A proline on a loop, flanked by valine and leucine, marks a largely hydrophobic site on the chemotaxis protein CheW from Caulobacter, the target of this 93-residue minibinder. All structures and binding effects here come from computation rather than measurement.

Target sequence: MSARDYVTLRVGGHLFGLDALVVHDVFYPRNITPVPLAPPEIIGVLNLRGRIVTAVCARARLAMKPRDPAARPAKAVGLELGGDHYGLVVDEVESVVKLDPVDLIPPPDNLPVRWAEIIPGVFRLPEGLLVVLDASKLITGGAGHYGAAA

Starting binder: GFLNIQERYAKRAIEKIFEESGKPLDEVLKLLKDFRDGMKKLFEKIGFSDKGRIFKEVFSEFIDSAKNINSADDIIEKLEKYFKKIFRRFYNQ

Here is the predicted structure of the unmutated complex.
């Protein structure tokens, strides 16, 4: 099994990774229109080059506090799941790293229990843990968990 | 897709009103009218005015058909039927 590419993200100060194969775009989410009756984790929809893209808040899905409105503009990772277009809104998109899936280890016990449903594992990097996210579960999960990851 | 997500949110809102309200039909009809108008405005704002017009037309037929239904399950059954009609109209444009 050869190494795979992971897009690295910051959400609430934590370093996360998504399989690069599911990432189609990185963009600044602008002109998001709220969706009637949508839960808080659905920020809204936008028109990205003629496609309806649903903007999903990563902080809300991870039960974190809302982003500081004075912070740098959020970024979005473009995903396509089941033929539908999503923008996962994160604090930062940092880099792409190549990691061997054999080195993926189970999440440590000290991660929040609410993350366990959407985290298949972690990588140990020199700068700390890279927490891998299952894009499908992150986007399509049930009611979000709110609050700081503890 | 997007329409499936909206159908789910509308269903949950209808169920909650019937669980908690002393006037569930009146509150559901108001919610459905506000939802219809909000969805039309959303489609117009994101550059899909034809979808907004179709949504408003078909959803108004649904609201009219729901005026005398006093069961959450029966309203939701009709909602599902009318969302299928909207989907067909979106792809037959």
């Amino acid at each position: 099994m050869s190494a795979r590419d992971y897009v690295t993200l910051r959400v609430g100060g934590h370093l996360f990774g998504l399989d690069a194969l599911v990432v189609h775009d990185v963009f600044y989410p602008r002109n998001i229109t709220p969706v009637p009756l949508a839960p808080p984790e659905i920020i809204g929809v936008l028109n990205l080059r003629g496609r309806i893209v649903t903007a999903v808040c990563a902080r809300a899905r991870l039960a974190m506090k809302p982003r500081d409105p004075a912070a740098r503009p959020a970024k979005a990772v473009g995903l396509e799941l089941g033929g539908d277009h999503y923008g996962l809104v994160v604090d930062e998109v940092e880099s792409v790293v190549k990691l061997d899936p054999v080195d993926l280890i189970p999440p440590p016990d000290n991660l929040p229990v609410r993350w366990a449903e959407i985290i298949p594992g972690v990588f140990r990097l020199p700068e700390g843990l890279l927490v891998v996210l299952d894009a499908s579960k992150l986007i399509t999960g049930g009611a979000g968990h709110y609050g700081a990851a503890a | 897709g997007f329409l499936n997500i909206q159908e789910r949110y509308a269903k949950r809102a209808i169920e909650k009103i019937f669980e908690e309200s002393g006037k569930p039909l009146d509150e559901v009809l108001k919610l459905l009218k506000d939802f219809r108008d909000g969805m039309k405005k959303l489609f117009e704002k994101i550059g899909f005015s034809d979808k907004g017009r179709i949504f408003k037309e078909v959803f108004s037929e649904f609201i009219d058909s729901a005026k005398n239904i006093n069961s959450a399950d029966d309203i939701i059954e009709k909602l599902e039927k009318y969302f299928k009609k909207i989907f067909r109209r979106f792809y037959n444009q």

Each mutant is made from the best design so far and compared with it. Substitutions are always in the binder.

Problem: Evaluate L42I: is it predicted to be a better, worse or equivalent binder?

Solution: A worse binder. Leu42, in the binder's second helix, rests against the target's Thr33, Val35 and Val45. Isoleucine trades Val45 for Pro36, and small gains elsewhere do not compensate. Branching nearer the backbone probably suits this spot less well.

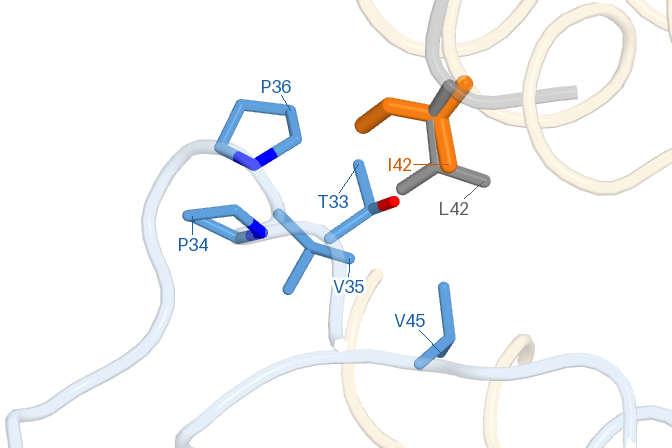
L42I near the target's Thr33, Val35, Pro36 and Val45, with the old side chain gray, the new one orange and target residues blue. The close-ups each come from a single predicted structure, whose polar contacts are dashed; the text follows the consensus of the predictions, so the two can differ.

Problem: With Q6M and L42I together, is modelled binding tightened or loosened?

Solution: Seemingly neither. The binder's Ile42 now meets only the target's Thr33 and Pro36. In the first helix, Met6 packs against target Val35, which Gln6 only grazed. Since L42I alone fares worse, methionine may be making up the loss. Neither substitution is kept.

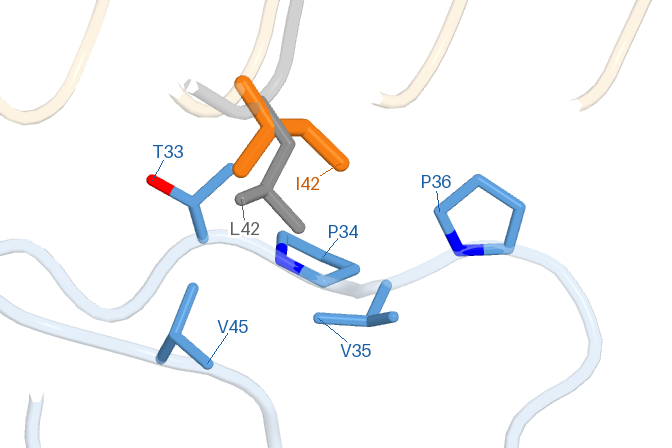
L42I beside the target's Thr33, Val35, Pro36 and Val45.

Problem: Comment on whether L42F favours or disfavours predicted binding.

Solution: It strongly disfavours binding. The mutant has no reliable bound pose. A rigid ring is probably too bulky for leucine's place among the target's Thr33, Val35 and Val45.

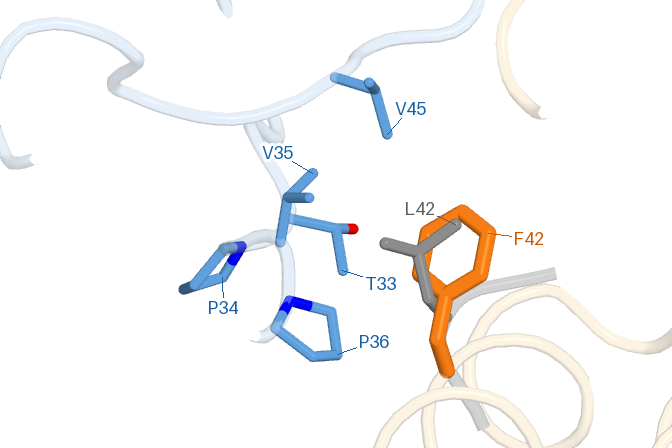
L42F with the target's Thr33, Val35 and Val45.

Problem: Would you kindly say whether I46Y is predicted to improve on the best design so far?

Solution: No, it is a large step backward. Ile46, in the binder's second helix, lies against the target's Val45 and Ile52 and hydrogen-bonds to Asn47 through its backbone. With tyrosine, no convincing complex emerges, suggesting little room for a large ring with a polar tip.

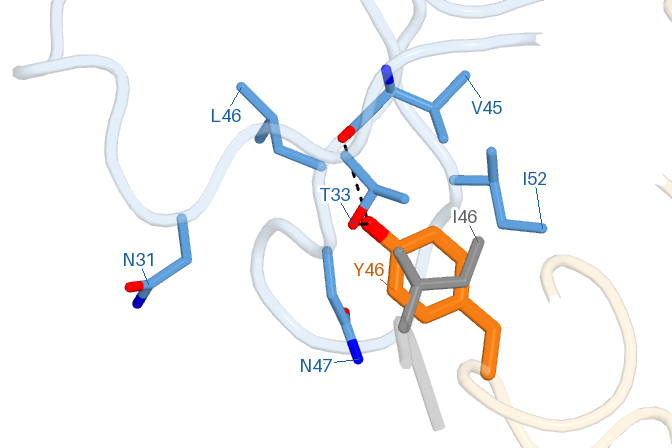
I46Y near the target's Val45, Asn47 and Ile52.

Problem: State how F35S alters the modelled interaction.

Solution: The interaction is greatly diminished. Phe35, in the binder's second helix, covers the target's Pro36 and Leu37. Small, polar serine presumably cannot replace that hydrophobic surface, and the binder's placement becomes uncertain.

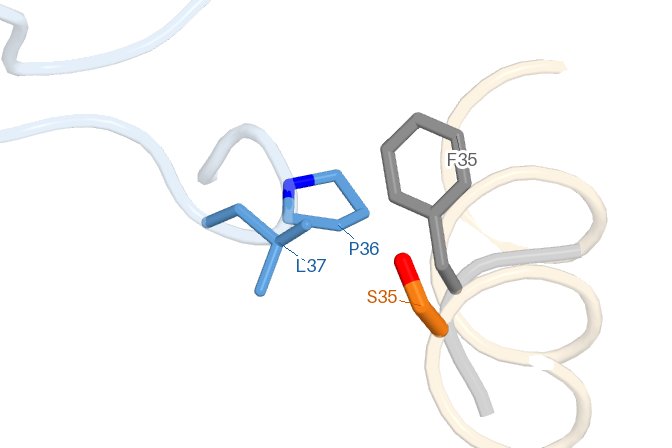
F35S, laid onto the earlier design's pose, beside the target's Pro36 and Leu37.

Problem: Should I expect K45N with F48W to boost binding?

Solution: No, expect little change. The binder's Asn45 touches target Thr33, as lysine did. In the binder loop after the second helix, Trp48 retains phenylalanine's contact with target Ile52 but loses Asn47. The pair appears tolerated, but is not carried forward.

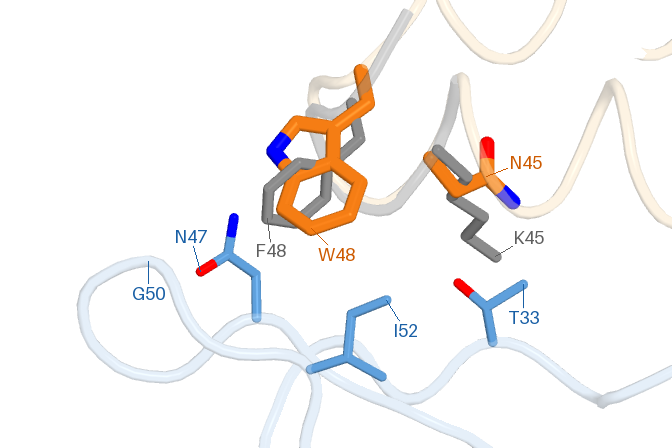
K45N and F48W with the target's Thr33, Asn47 and Ile52.

Problem: Evaluate Q6D: is the predicted binder better, worse or equivalent?

Solution: Worse. The binder's Gln6 brushes the target's Val35 and Pro36, whereas aspartate makes no lasting contact. New contacts form elsewhere, but binder Phe2 loses target Val45 and binder Leu31 loses target Leu37. A charge may be unwelcome beside a hydrophobic patch where methionine is tolerated.

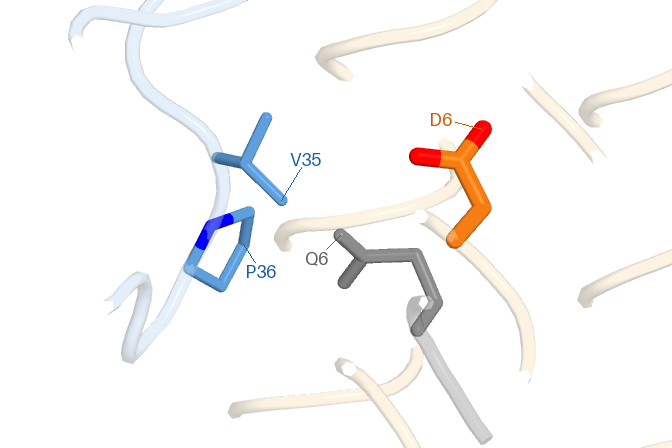
Q6D beside the target's Val35 and Pro36.

Problem: With F48L, is predicted binding tightened or loosened?

Solution: Loosened, by the look of it. The binder's Leu48 keeps target Ile52 and gives up Asn47. The tryptophan mutant also lost Asn47, yet held level, so a broad aromatic face may matter more than that particular contact.

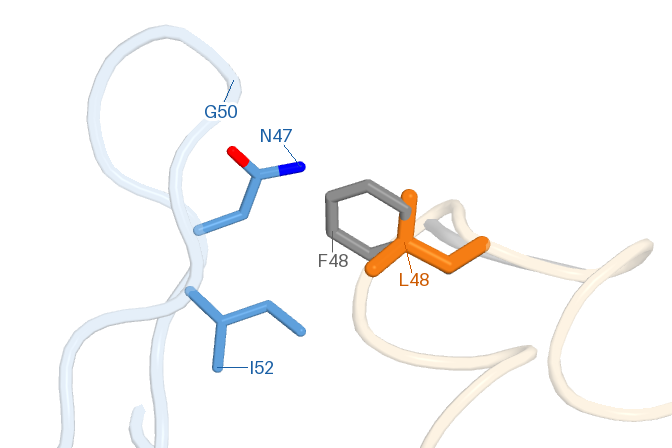
F48L near the target's Asn47 and Ile52.

Problem: Comment on whether L42Y with K45L favours or disfavours modelled binding.

Solution: The pair strongly disfavours it. The original residues both touch target Thr33, and binder Leu42 also meets Val35 and Val45, but the mutant finds no dependable pose. Crowding by tyrosine would fit the L42F result, though K45L may contribute.

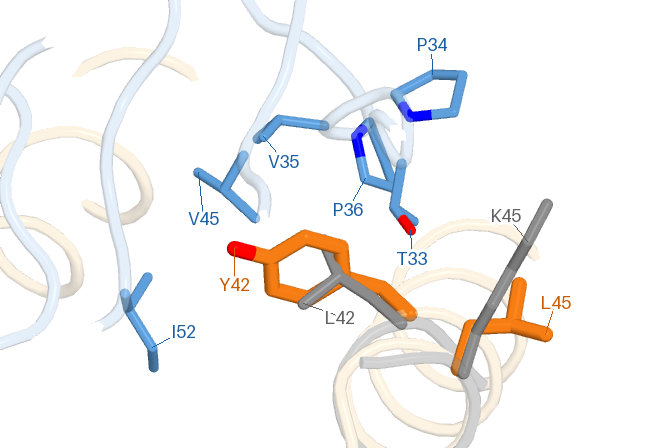
L42Y and K45L with the target's Thr33, Val35 and Val45.

Problem: Is the mutant with I5Y and L31W predicted to be an improvement?

Solution: No, it falls far behind. Ile5, in the binder's first helix, skims target Tyr86, while Leu31, in the second, leans on target Leu37. With both enlarged, the complex cannot be placed with confidence. Either ring could be responsible.

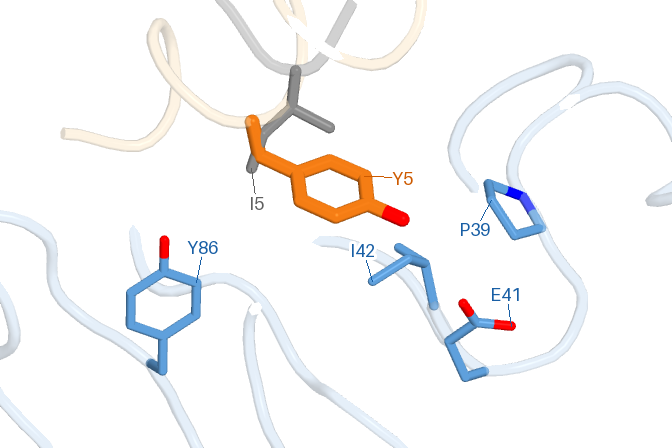
I5Y near the target's Pro39, Ile42 and Tyr86.

Problem: State how E15R with M39S alters the predicted interaction.

Solution: The interaction is enhanced. Neither glutamate nor arginine at binder position 15, in the first helix, holds a steady target contact. In the second helix, Ser39 only grazes target Pro36, against which methionine packed, while binder Phe2 gains target Ile52. The contacts do not clearly explain the gain, and neither substitution can be credited alone. Both are kept in the new best design so far.

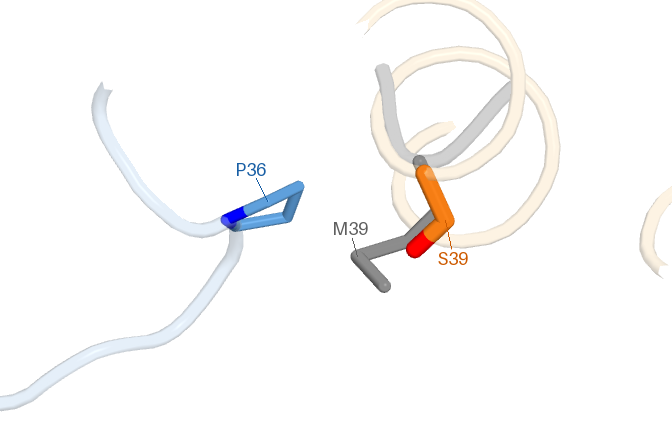
M39S beside the target's Pro36.

Problem: Should I expect F48P to boost binding?

Solution: No, expect a steep decline. Proline loses the contacts that binder Phe48 made with the target's Asn47 and Ile52, and the pose shifts. Backbone hydrogen bonds from binder Gly1 to target Asp84 and from binder Ile46 to target Asn47 also disappear. Proline lacks an aromatic face and may distort the loop.

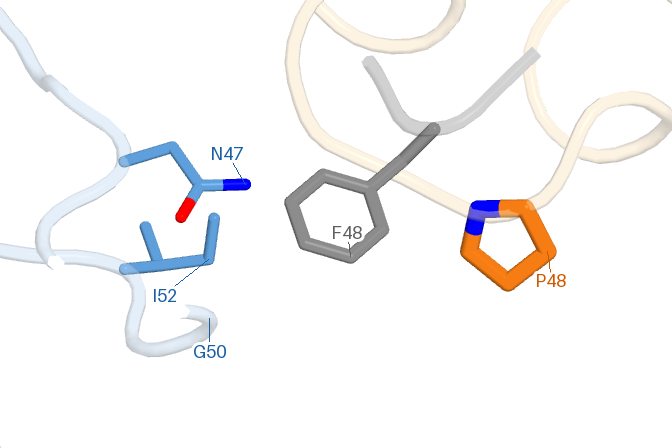
F48P near the target's Asn47 and Ile52.

Problem: Evaluate R12L: better, worse or equivalent in predicted binding?

Solution: Equivalent. Arg12, in the binder's first helix, hydrogen-bonds to the backbone of target Leu37 and lies against Pro39. Leucine reaches target Tyr146 instead, suggesting that the hydrogen bond is dispensable. Arginine stays.

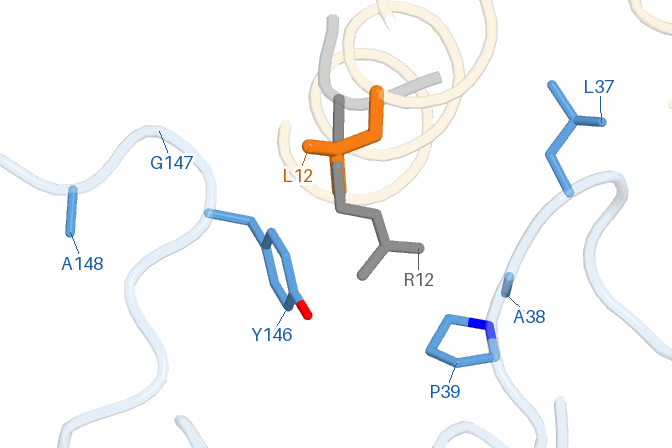
R12L with the target's Leu37, Pro39 and Tyr146.

Problem: With G1R and A13N, is modelled binding tightened or loosened?

Solution: Loosened, it appears. At the binder's N-terminus, Arg1 keeps the backbone hydrogen bond to target Asp84 and adds packing there. In the first helix, Asn13 touches target Leu37 as alanine did, while binder Tyr9 loses target Val35. A polar amide against leucine may be costly, but the substitutions are not tested separately.

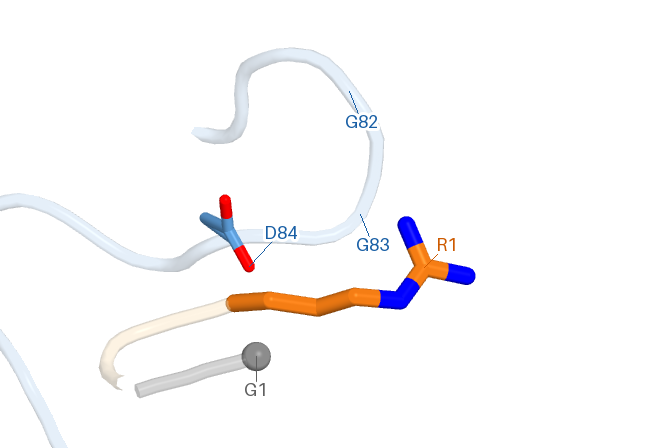
G1R beside the target's Gly83 and Asp84.

Problem: Comment on whether I5Q favours or disfavours predicted binding.

Solution: It favours binding. The binder's Ile5 packs against target Tyr86, whereas glutamine lies against target Thr54 and hydrogen-bonds to it. A flexible amide probably suits this hydroxyl-bearing part of the site better than a hydrocarbon does. This mutant becomes the best design so far.

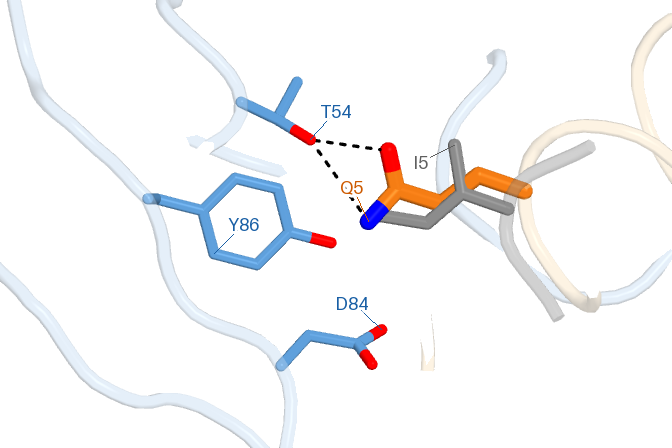
I5Q with the target's Thr54, Asp84 and Tyr86.

Problem: Would you kindly say whether G1S is a predicted improvement?

Solution: No, it is roughly equal. The binder's Ser1 makes the same backbone hydrogen bond to target Asp84 as glycine, and that bond needs no particular side chain. Glycine stays.

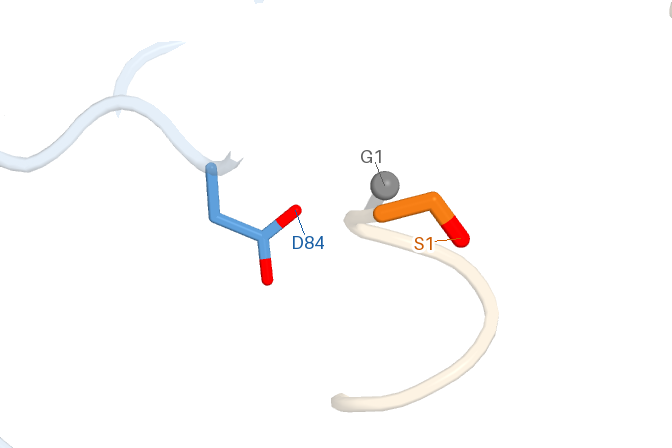
G1S beside the target's Asp84.

Problem: State how F43D alters the modelled interaction.

Solution: The interaction is sharply diminished, with no trustworthy pose. Phe43, in the binder's second helix, only brushes target Ile52, so lost contact explains little. The ring may support the binder's own fold, or a charge may be poorly tolerated beside isoleucine.

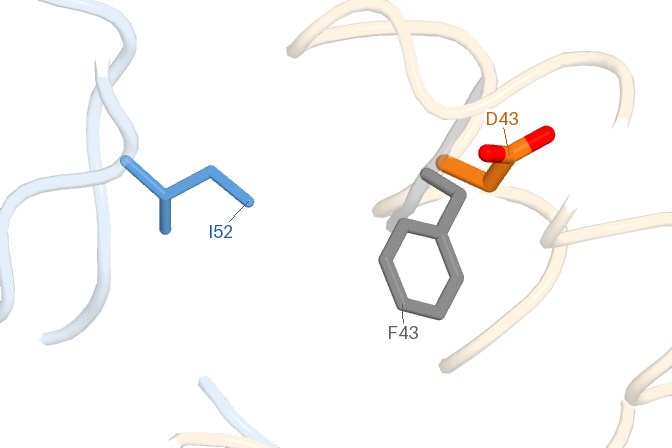
F43D near the target's Ile52.

The best design overall carries I5Q, E15R and M39S. It is predicted to bind far better than the starting design, and its interface is modelled with confidence.

Final binder: GFLNQQERYAKRAIRKIFEESGKPLDEVLKLLKDFRDGSKKLFEKIGFSDKGRIFKEVFSEFIDSAKNINSADDIIEKLEKYFKKIFRRFYNQ

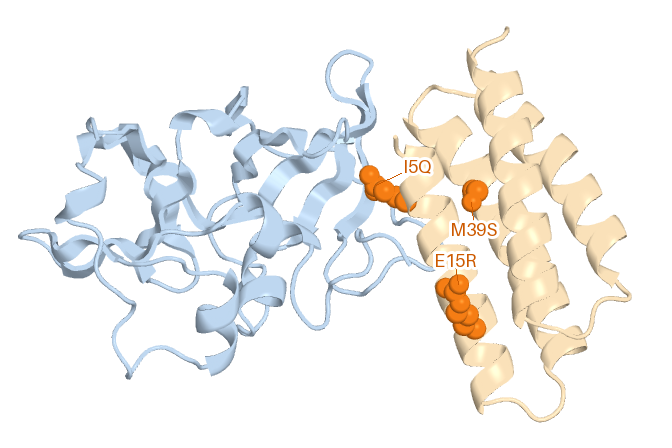
The whole final complex, with the target pale blue, the binder pale orange and side chains that differ from the start as orange spheres.

The predictions favour a closely fitted hydrophobic centre. The binder's Phe2, Tyr9, Ala13, Leu31 and Phe35 cover the target's stretch from Val35 to Pro39, with Phe2 also reaching Val45 and Ile52. Around the target's Val45 and Ile52, they favour leucine at binder position 42, isoleucine at 46 and an aromatic ring at 48, with Phe43 retained nearby. Polar contacts complete the interface: binder Gln5 bonds to target Thr54, and the binder's backbone bonds to target Asn47 and Asp84. Binder positions 1, 12 and 45 appear to allow some variation. The predictions argue against rings at binder positions 42 and 46, serine at 35, proline at 48 and aspartate at 6 or 43.